# Swapping side chains on a nanobody against a nuclear transport factor 2 family protein

The target is a nuclear transport factor 2 family protein from Sphingobacteriaceae.

Target sequence: MDAAVTTYIDALNYGKIKGLSAVLDQDLKFTVSQGQTILNYNKTQMIESLKAQENIVQNCKTDYTMIESNPGQAIAKVTMKYDGFSKVNFVTLSNTSKGWKITNISSSYN

Starting nanobody (numbered sequentially, not by an antibody scheme): QVQLVESGGGLVQPGGSLRLSCAASGFTSSLKTVAWFRQAPGKEREGVSWLRTGSGSTTYVDSVKDRFTISRHNANNTVYLQMNMLKPEDTAIYYCAASELNVKLGIMLDFFYWGQGTQVTVSS

Here is the predicted structure of the unmutated complex.
Amino acid sequence: MDAAVTTYIDALNYGKIKGLSAVLDQDLKFTVSQGQTILNYNKTQMIESLKAQENIVQNCKTDYTMIESNPGQAIAKVTMKYDGFSKVNFVTLSNTSKGWKITNISSSYN
Amino acid sequence: QVQLVESGGGLVQPGGSLRLSCAASGFTSSLKTVAWFRQAPGKEREGVSWLRTGSGSTTYVDSVKDRFTISRHNANNTVYLQMNMLKPEDTAIYYCAASELNVKLGIMLDFFYWGQGTQVTVSS
Repeated sequence: MDAAVTTYIDALNYGKIKGLSAVLDQDLKFTVSQGQTILNYNKTQMIESLKAQENIVQNCKTDYTMIESNPGQAIAKVTMKYDGFSKVNFVTLSNTSKGWKITNISSSYN
Repeated sequence: QVQLVESGGGLVQPGGSLRLSCAASGFTSSLKTVAWFRQAPGKEREGVSWLRTGSGSTTYVDSVKDRFTISRHNANNTVYLQMNMLKPEDTAIYYCAASELNVKLGIMLDFFYWGQGTQVTVSS
């Protein structure tokens, strides 16, 4: 499960897209909230957006902590720190027959 | 789904001008931020200018301020970048990007829609 989170973080920070699709569930829901706006994207939309930024290093510092973990499910809090604000991603993982997969990502700003 | 197509790039001498176009199609009414980015060979992609579709406010990085102007034509869903007094350091692939979020300039991850880019080369 840490490998799936690290793959996701590498895609965000360094545009390393190789292997990203394999750690994302086919029915991934990616939600972004900003103020009163809530936007929903699917797996294809998320991958296409990140591919457009392949190999681009983002100007932020990123860390994560596992805030829930059991044999079938985990939740990681991924924090991307920019100058003056943070972007927080809650990443839900499920242990499937094909390994650990990210099933949901919920993004917001501090 | 939104699609962006850039055009207007080319070869120009120092001091010349170019006008880039970013034509948007699809579900464009929800877009809140449109921006231009550029990437020079061997360098990281950087923000150049952005426009908020609601207020019409514009912002520029210092290196292009007073030389570049971003504008929007609502009738044809097109955003332009007028580039004047071009310098060799402006040589790059220029990308149009857009988002349904109010995105700050320089934060690329919140731009969900990107064009394929148009080359601008400034050399004598």

Every structure and binding outcome here is a computed prediction, not an experimental measurement.

## 1. E100H/L109F

With E100H/L109F, both in the binder's CDR3 loop, predicted binding was much weaker than for the starting design. Histidine kept Glu100's contact with target Leu39 but lost its hydrogen bond to Tyr41. Binder Leu109 had nestled among target Leu12, Gln58 and Met80, whereas phenylalanine met Leu12, Phe30, Leu50 and Lys87. A backbone hydrogen bond to target Gln53 also shifted from binder Met108 to Phe109. Either swap could have contributed.

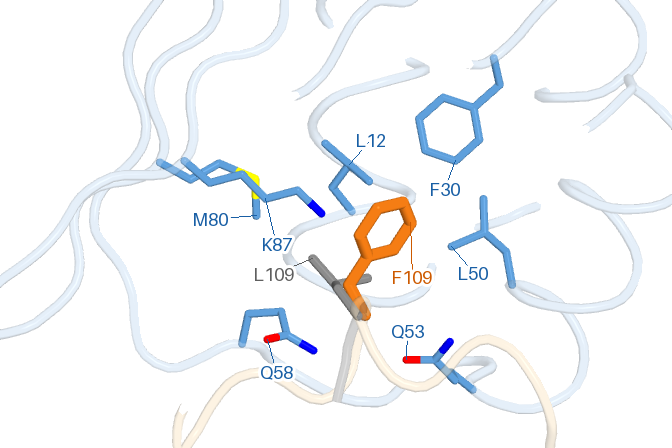
L109F near target Leu12, Gln58 and Met80, with the old side chain gray, the new one orange and target residues blue. Here and below, any dashes link polar atoms that lie close in one sampled model; the text goes by what most predictions agree on, which may be fewer bonds.

## 2. M108A

M108A, also in CDR3, made a poorer predicted binder. Alanine still touched target Ile56, but the backbone hydrogen bond to Gln53 passed to binder Phe111. Binder Leu101 and Leu105 gained contacts with target Tyr109 and Phe85, respectively. These apparently could not make up for losing methionine's long, nonpolar side chain.

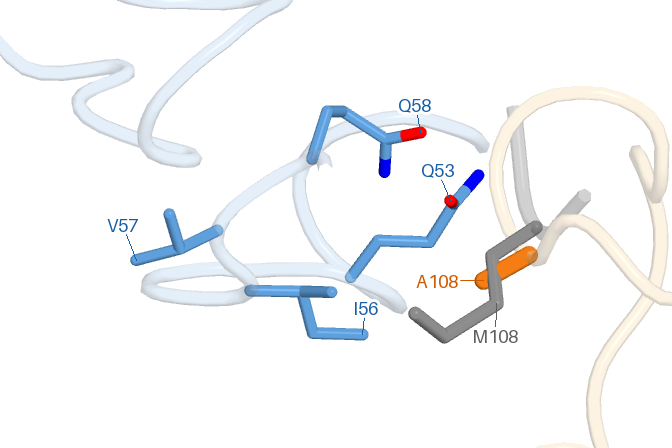
M108A beside target Gln53 and Ile56.

## 3. L109F

On its own, L109F was predicted to weaken binding sharply. The ring kept leucine's contacts with target Leu12 and Gln58 but traded Met80 for Leu50, and its backbone bonded to Gln53. Binder Lys104 and Ile107 also reached target Tyr109. The new contacts did not help overall, which suggests that this pocket suits a compact, branched side chain better than a rigid ring.

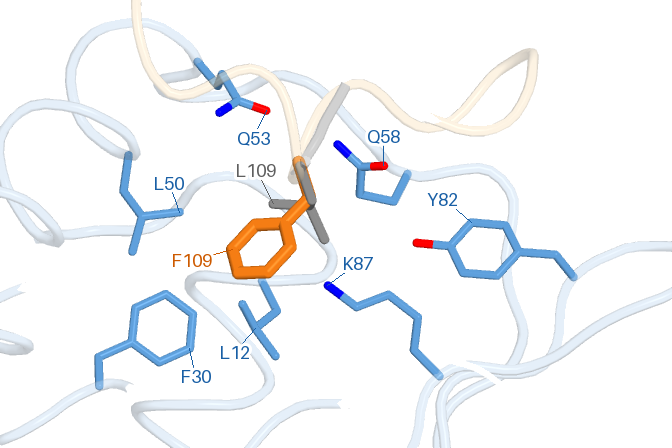
L109F among target Leu12, Leu50 and Gln58.

## 4. K32S

Predicted binding was stronger with K32S, in CDR1, and this variant became the working design. Lysine had hydrogen-bonded to target Thr37, while serine made no lasting target contact. New backbone hydrogen bonds appeared in CDR3, from binder Leu109 to target Gln58 and from binder Phe111 to target Gln53. Removing the long lysine may have let that loop settle more closely.

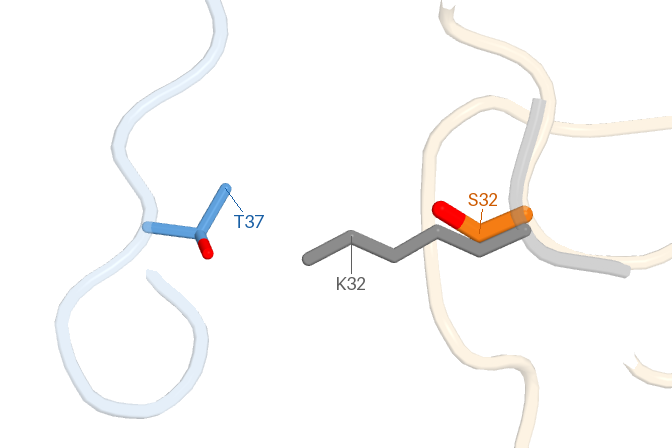
K32S near target Thr37.

## 5. V34M/M108A

V34M/M108A was a poorer predicted binder than the K32S working design. Binder position 34, in CDR1, had no steady target contact as either residue, and Ala108 kept methionine's links to target Gln53 and Ile56. However, binder Leu109 moved its backbone bond from target Gln58 to Gln53, and binder Glu100 lost its packing against target Tyr41. A slight shift of the loop is one plausible explanation.

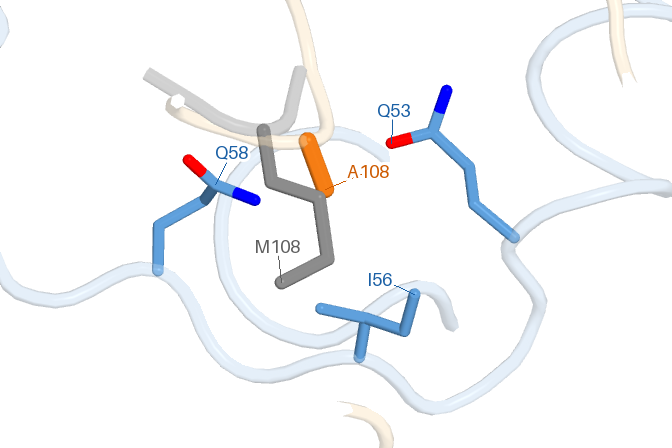
M108A with target Gln53, Ile56 and Gln58.

## 6. D110N

D110N, in CDR3, left predicted binding far weaker. Binder Asp110 had formed a salt bridge with target Lys87, while lying against target Tyr109 and hydrogen-bonding to it. With asparagine, the nanobody could not be placed reliably. Asparagine is nearly the same shape but neutral, so the lost charge is the likely cause.

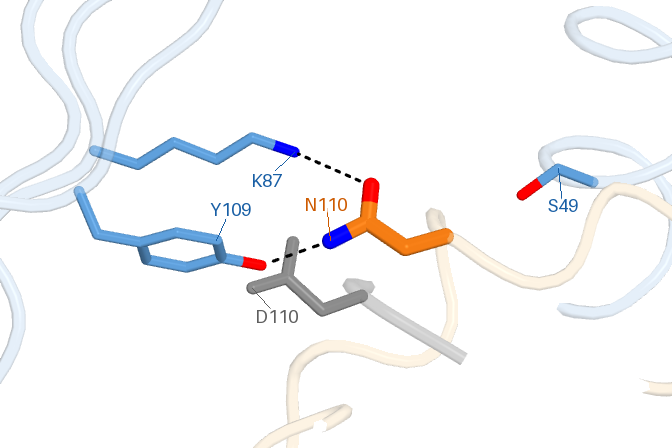
D110N beside target Lys87 and Tyr109.

## 7. I107Y/D110I

The CDR3 pair I107Y/D110I was also predicted to weaken binding greatly. Binder Ile107 had rested against target Tyr82 and Phe85, and the variant's position on the target was too uncertain to show new contacts. Isoleucine at 110 cannot form a salt bridge with target Lys87, but the effect of the bulkier Tyr107 could not be separated from that loss.

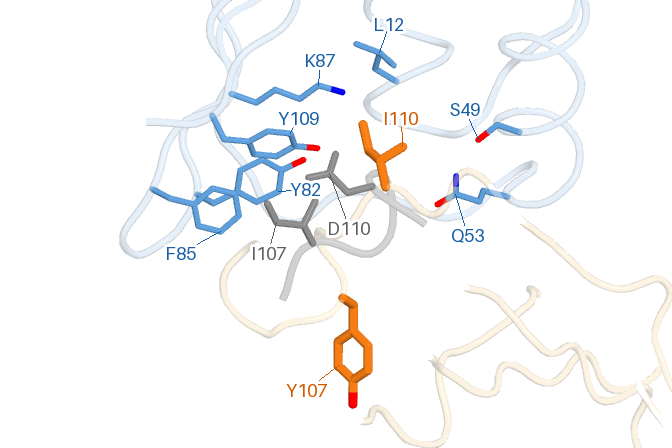
I107Y and D110I with target Tyr82, Phe85, Lys87 and Tyr109.

## 8. D110E

D110E gave a much poorer predicted binder. Glutamate kept the negative charge and the interactions with target Tyr109, yet the salt bridge to Lys87 disappeared, as did binder Leu109's backbone bond to target Gln58. Charge alone seems insufficient here: one extra methylene probably put the carboxylate out of position.

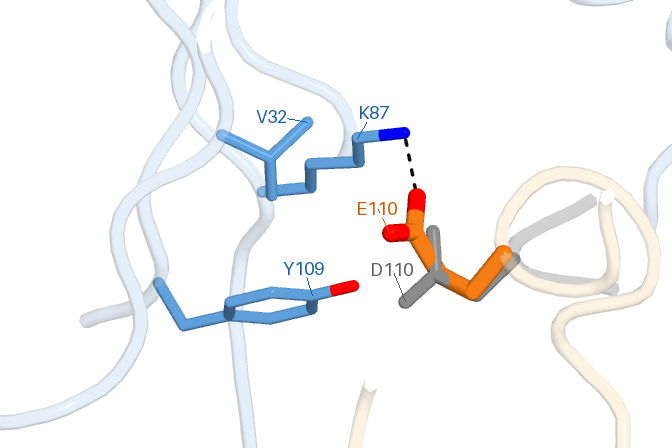
D110E near target Lys87 and Tyr109.

## 9. S55D/M108A

Predicted binding fell a long way with S55D/M108A. Binder position 55, in CDR2, stayed clear of the target as either residue. Ala108 lost methionine's contact with target Ile56 and only grazed Gln53 and Gln58, and binder Leu109 lost its bond to Gln58. At target Phe85, binder Leu105 replaced Lys104. The changes suggest a loosened CDR3, though Asp55's share is unknown.

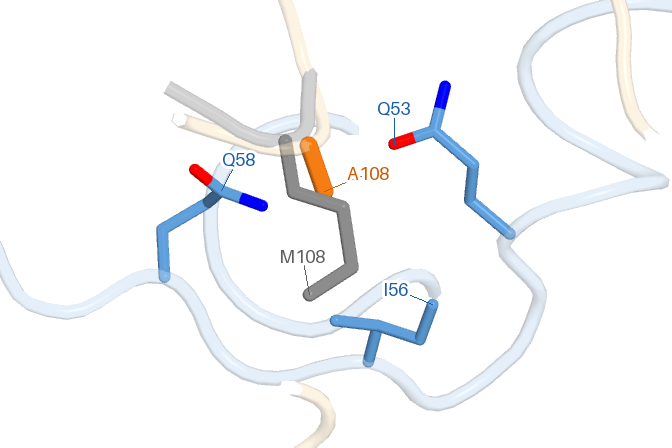
M108A alongside target Gln53, Ile56 and Gln58.

## 10. L101V/L109H

For L101V/L109H, both in CDR3, predicted binding was much weaker. Binder Leu101 had spanned target Val32, Gln34 and Leu39; the shorter valine kept only Val32 of these and picked up Tyr109. Binder His109 retained target Met80 and the backbone bond to Gln58, and it hydrogen-bonded to Lys87, but it left Leu12. Binder Met108 also lost its bond to target Gln53. Reduced nonpolar contact at both sites may have outweighed the new polar one.

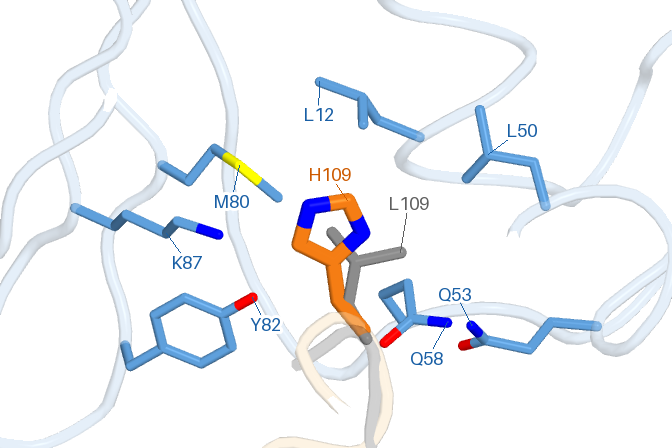
L109H among target Leu12, Gln58, Met80 and Lys87.

## 11. L101S/F112L

L101S/F112L, another CDR3 pair, was a far poorer predicted binder, with no dependable docked arrangement. In the working design, Leu101 covered the patch around target Val32 and Leu39, and Phe112 lay against target Tyr41 and Ser49. Both swaps shrank a hydrophobic side chain, so either may have left the surface poorly filled.

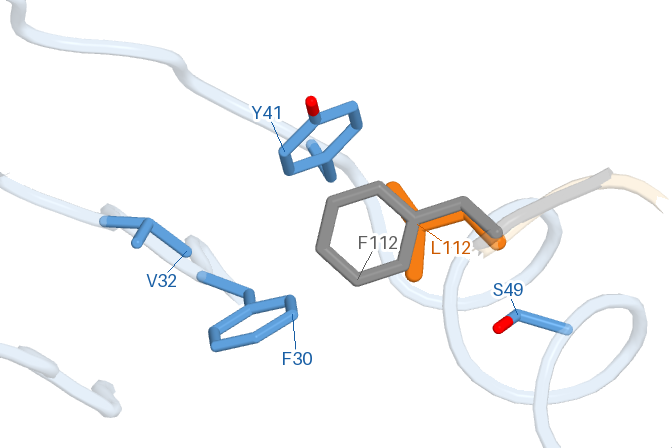
F112L laid onto the earlier design's pose, near target Phe30, Tyr41 and Ser49.

## 12. E100R/K104E

Reversing two CDR3 charges with E100R/K104E was predicted to weaken binding severely. Binder Glu100 had touched target Leu39 and hydrogen-bonded to Tyr41, while binder Lys104 lay along target Phe85 and Tyr109. The variant's placement was uncertain. Arginine cannot accept a hydrogen bond as glutamate does, and glutamate offers aromatic rings less nonpolar surface than lysine, so both swaps are suspects.

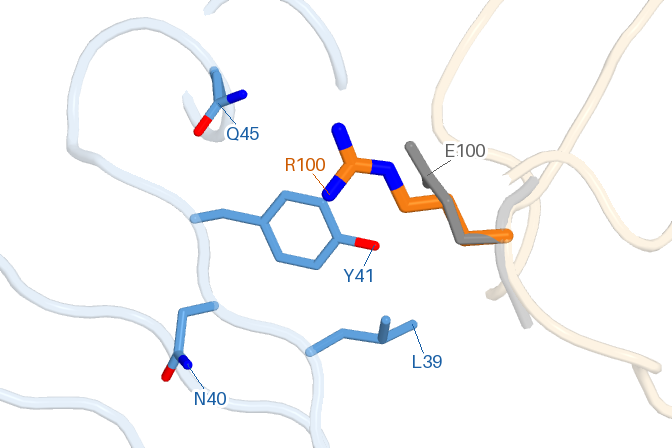
E100R laid onto the earlier design's pose, near target Leu39 and Tyr41.

## 13. M108A

Made alone on the K32S working design, M108A left predicted binding much weaker. Alanine still touched target Ile56 but lost the backbone bond to Gln53, and binder Leu109 bonded to Gln53 instead of Gln58. Binder Leu105 met target Phe85, as in every Ala108 variant. Methionine's bulk may help hold the surrounding loop in place.

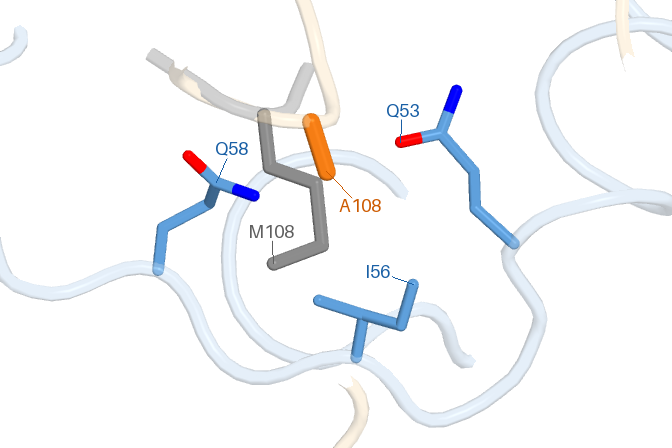
M108A next to target Gln53, Ile56 and Gln58.

## 14. D110M

D110M produced a much poorer predicted binder whose position on the target was unresolved. Methionine is long and uncharged, and it presumably could not replace aspartate's polar bonds to target Lys87 and Tyr109.

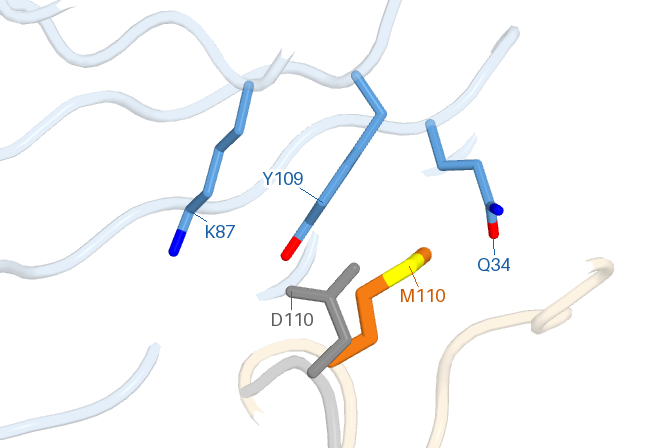
D110M with target Gln34, Lys87 and Tyr109.

## 15. V103P/L105I

With V103P/L105I, predicted binding was far weaker and no reliable complex emerged. Neither CDR3 residue had been in steady contact with the target, so the contacts do not explain this result. Proline restricts the backbone and isoleucine branches close to it, so the loop's shape may have changed.

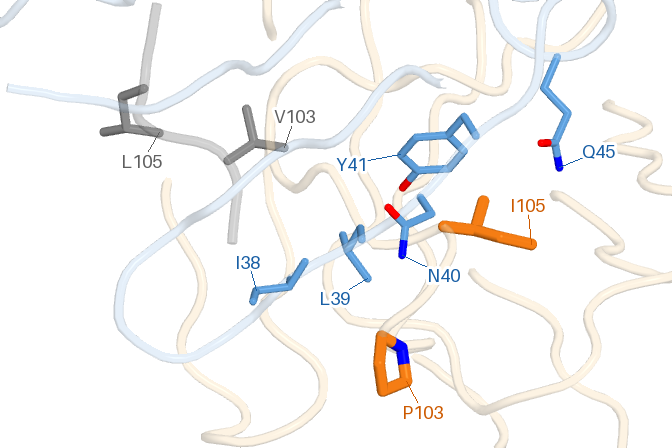
V103P and L105I laid onto the earlier design's pose, with target Ile38, Leu39 and Tyr41.

## 16. E100R/N102Y

E100R/N102Y was predicted to weaken binding drastically, and its placement was again uncertain. Arginine replaced the glutamate that bonded to target Tyr41. Binder Asn102, in CDR3, had reached target Gln34 through its backbone, which tyrosine could do in principle, although a large ring might disturb the loop. Neither swap was tested alone.

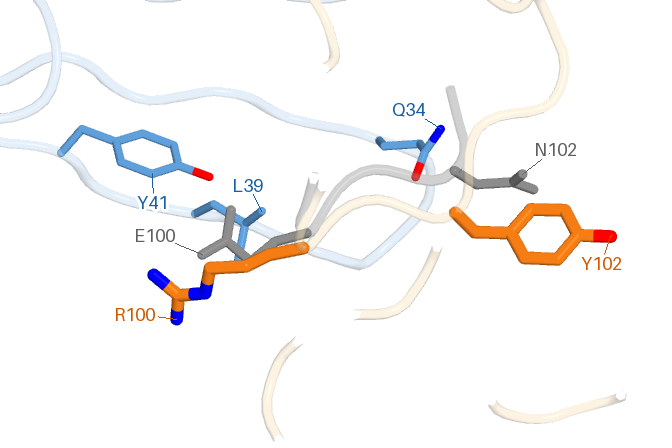
E100R and N102Y near target Gln34, Leu39 and Tyr41.

## 17. D110T

Predicted binding was much weaker with D110T, which also could not be docked with confidence. Threonine's hydroxyl can form hydrogen bonds but carries no charge to pair with target Lys87. Like the other swaps here, it pointed to a need for both aspartate's charge and its length.

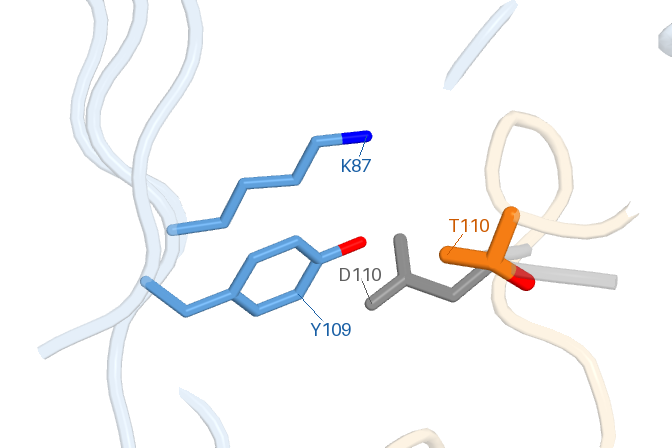
D110T beside target Lys87 and Tyr109.

## 18. K104R/F112Y

K104R/F112Y was a better predicted binder and became the working design. Binder Arg104 kept lysine's contact with target Phe85 but not with Tyr109. Binder Tyr112 kept target Tyr41 and Ser49 and regained Phe30, which phenylalanine had touched in the starting design. Both swaps preserved the character of the side chain, and fuller aromatic packing may have helped, but neither can be credited alone.

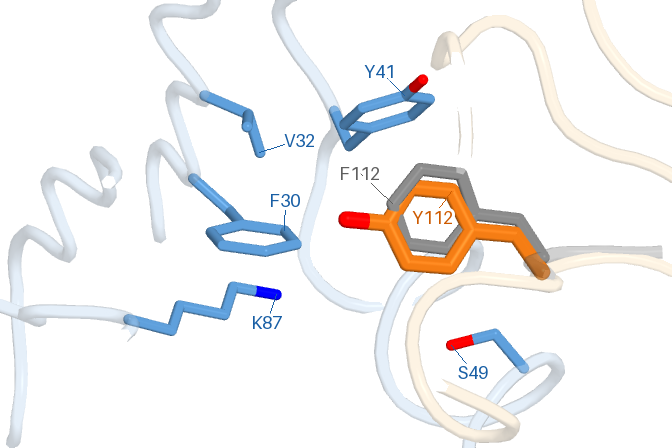
F112Y among target Phe30, Tyr41 and Ser49.

## What this target wants from a binder

The best design overall carried K32S/K104R/F112Y. Its predicted binding was far stronger than the starting design's, and its interface was modelled with confidence.

Final sequence: QVQLVESGGGLVQPGGSLRLSCAASGFTSSLSTVAWFRQAPGKEREGVSWLRTGSGSTTYVDSVKDRFTISRHNANNTVYLQMNMLKPEDTAIYYCAASELNVRLGIMLDFYYWGQGTQVTVSS

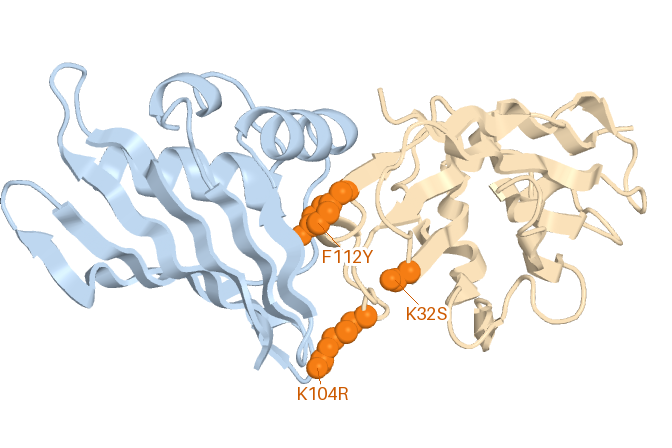
The whole final complex, with the target pale blue, the binder pale orange and the side chains that differ from the start as orange spheres.

The predictions favor an interface carried by CDR3. Binder position 110 most clearly prefers aspartate, paired with target Lys87 and Tyr109. Binder position 109 favors leucine in the pocket of target Leu12, Gln58 and Met80, and position 108 favors methionine over alanine beside target Ile56. Backbone hydrogen bonds to target Gln34, Gln53 and Gln58 accompany this fit, and in CDR1 a small serine at 32 is preferred to lysine.

Evidence elsewhere comes from paired swaps. It favors keeping binder Glu100 at target Tyr41, Leu101 over target Val32 and Leu39, and Ile107 against target Tyr82 and Phe85. It also supports a long, positive side chain at binder position 104 beside target Phe85, and an aromatic ring at 112 by target Phe30 and Tyr41. Framework Arg45 and Trp114, never varied, cover target Ile56 and Ala52/Gln53, respectively.

The predictions argue against replacing Asp110, even with glutamate, putting a ring at binder position 109, or trimming Met108. They also counsel caution with charge reversals and backbone restrictions in CDR3, even at residues that do not touch the target.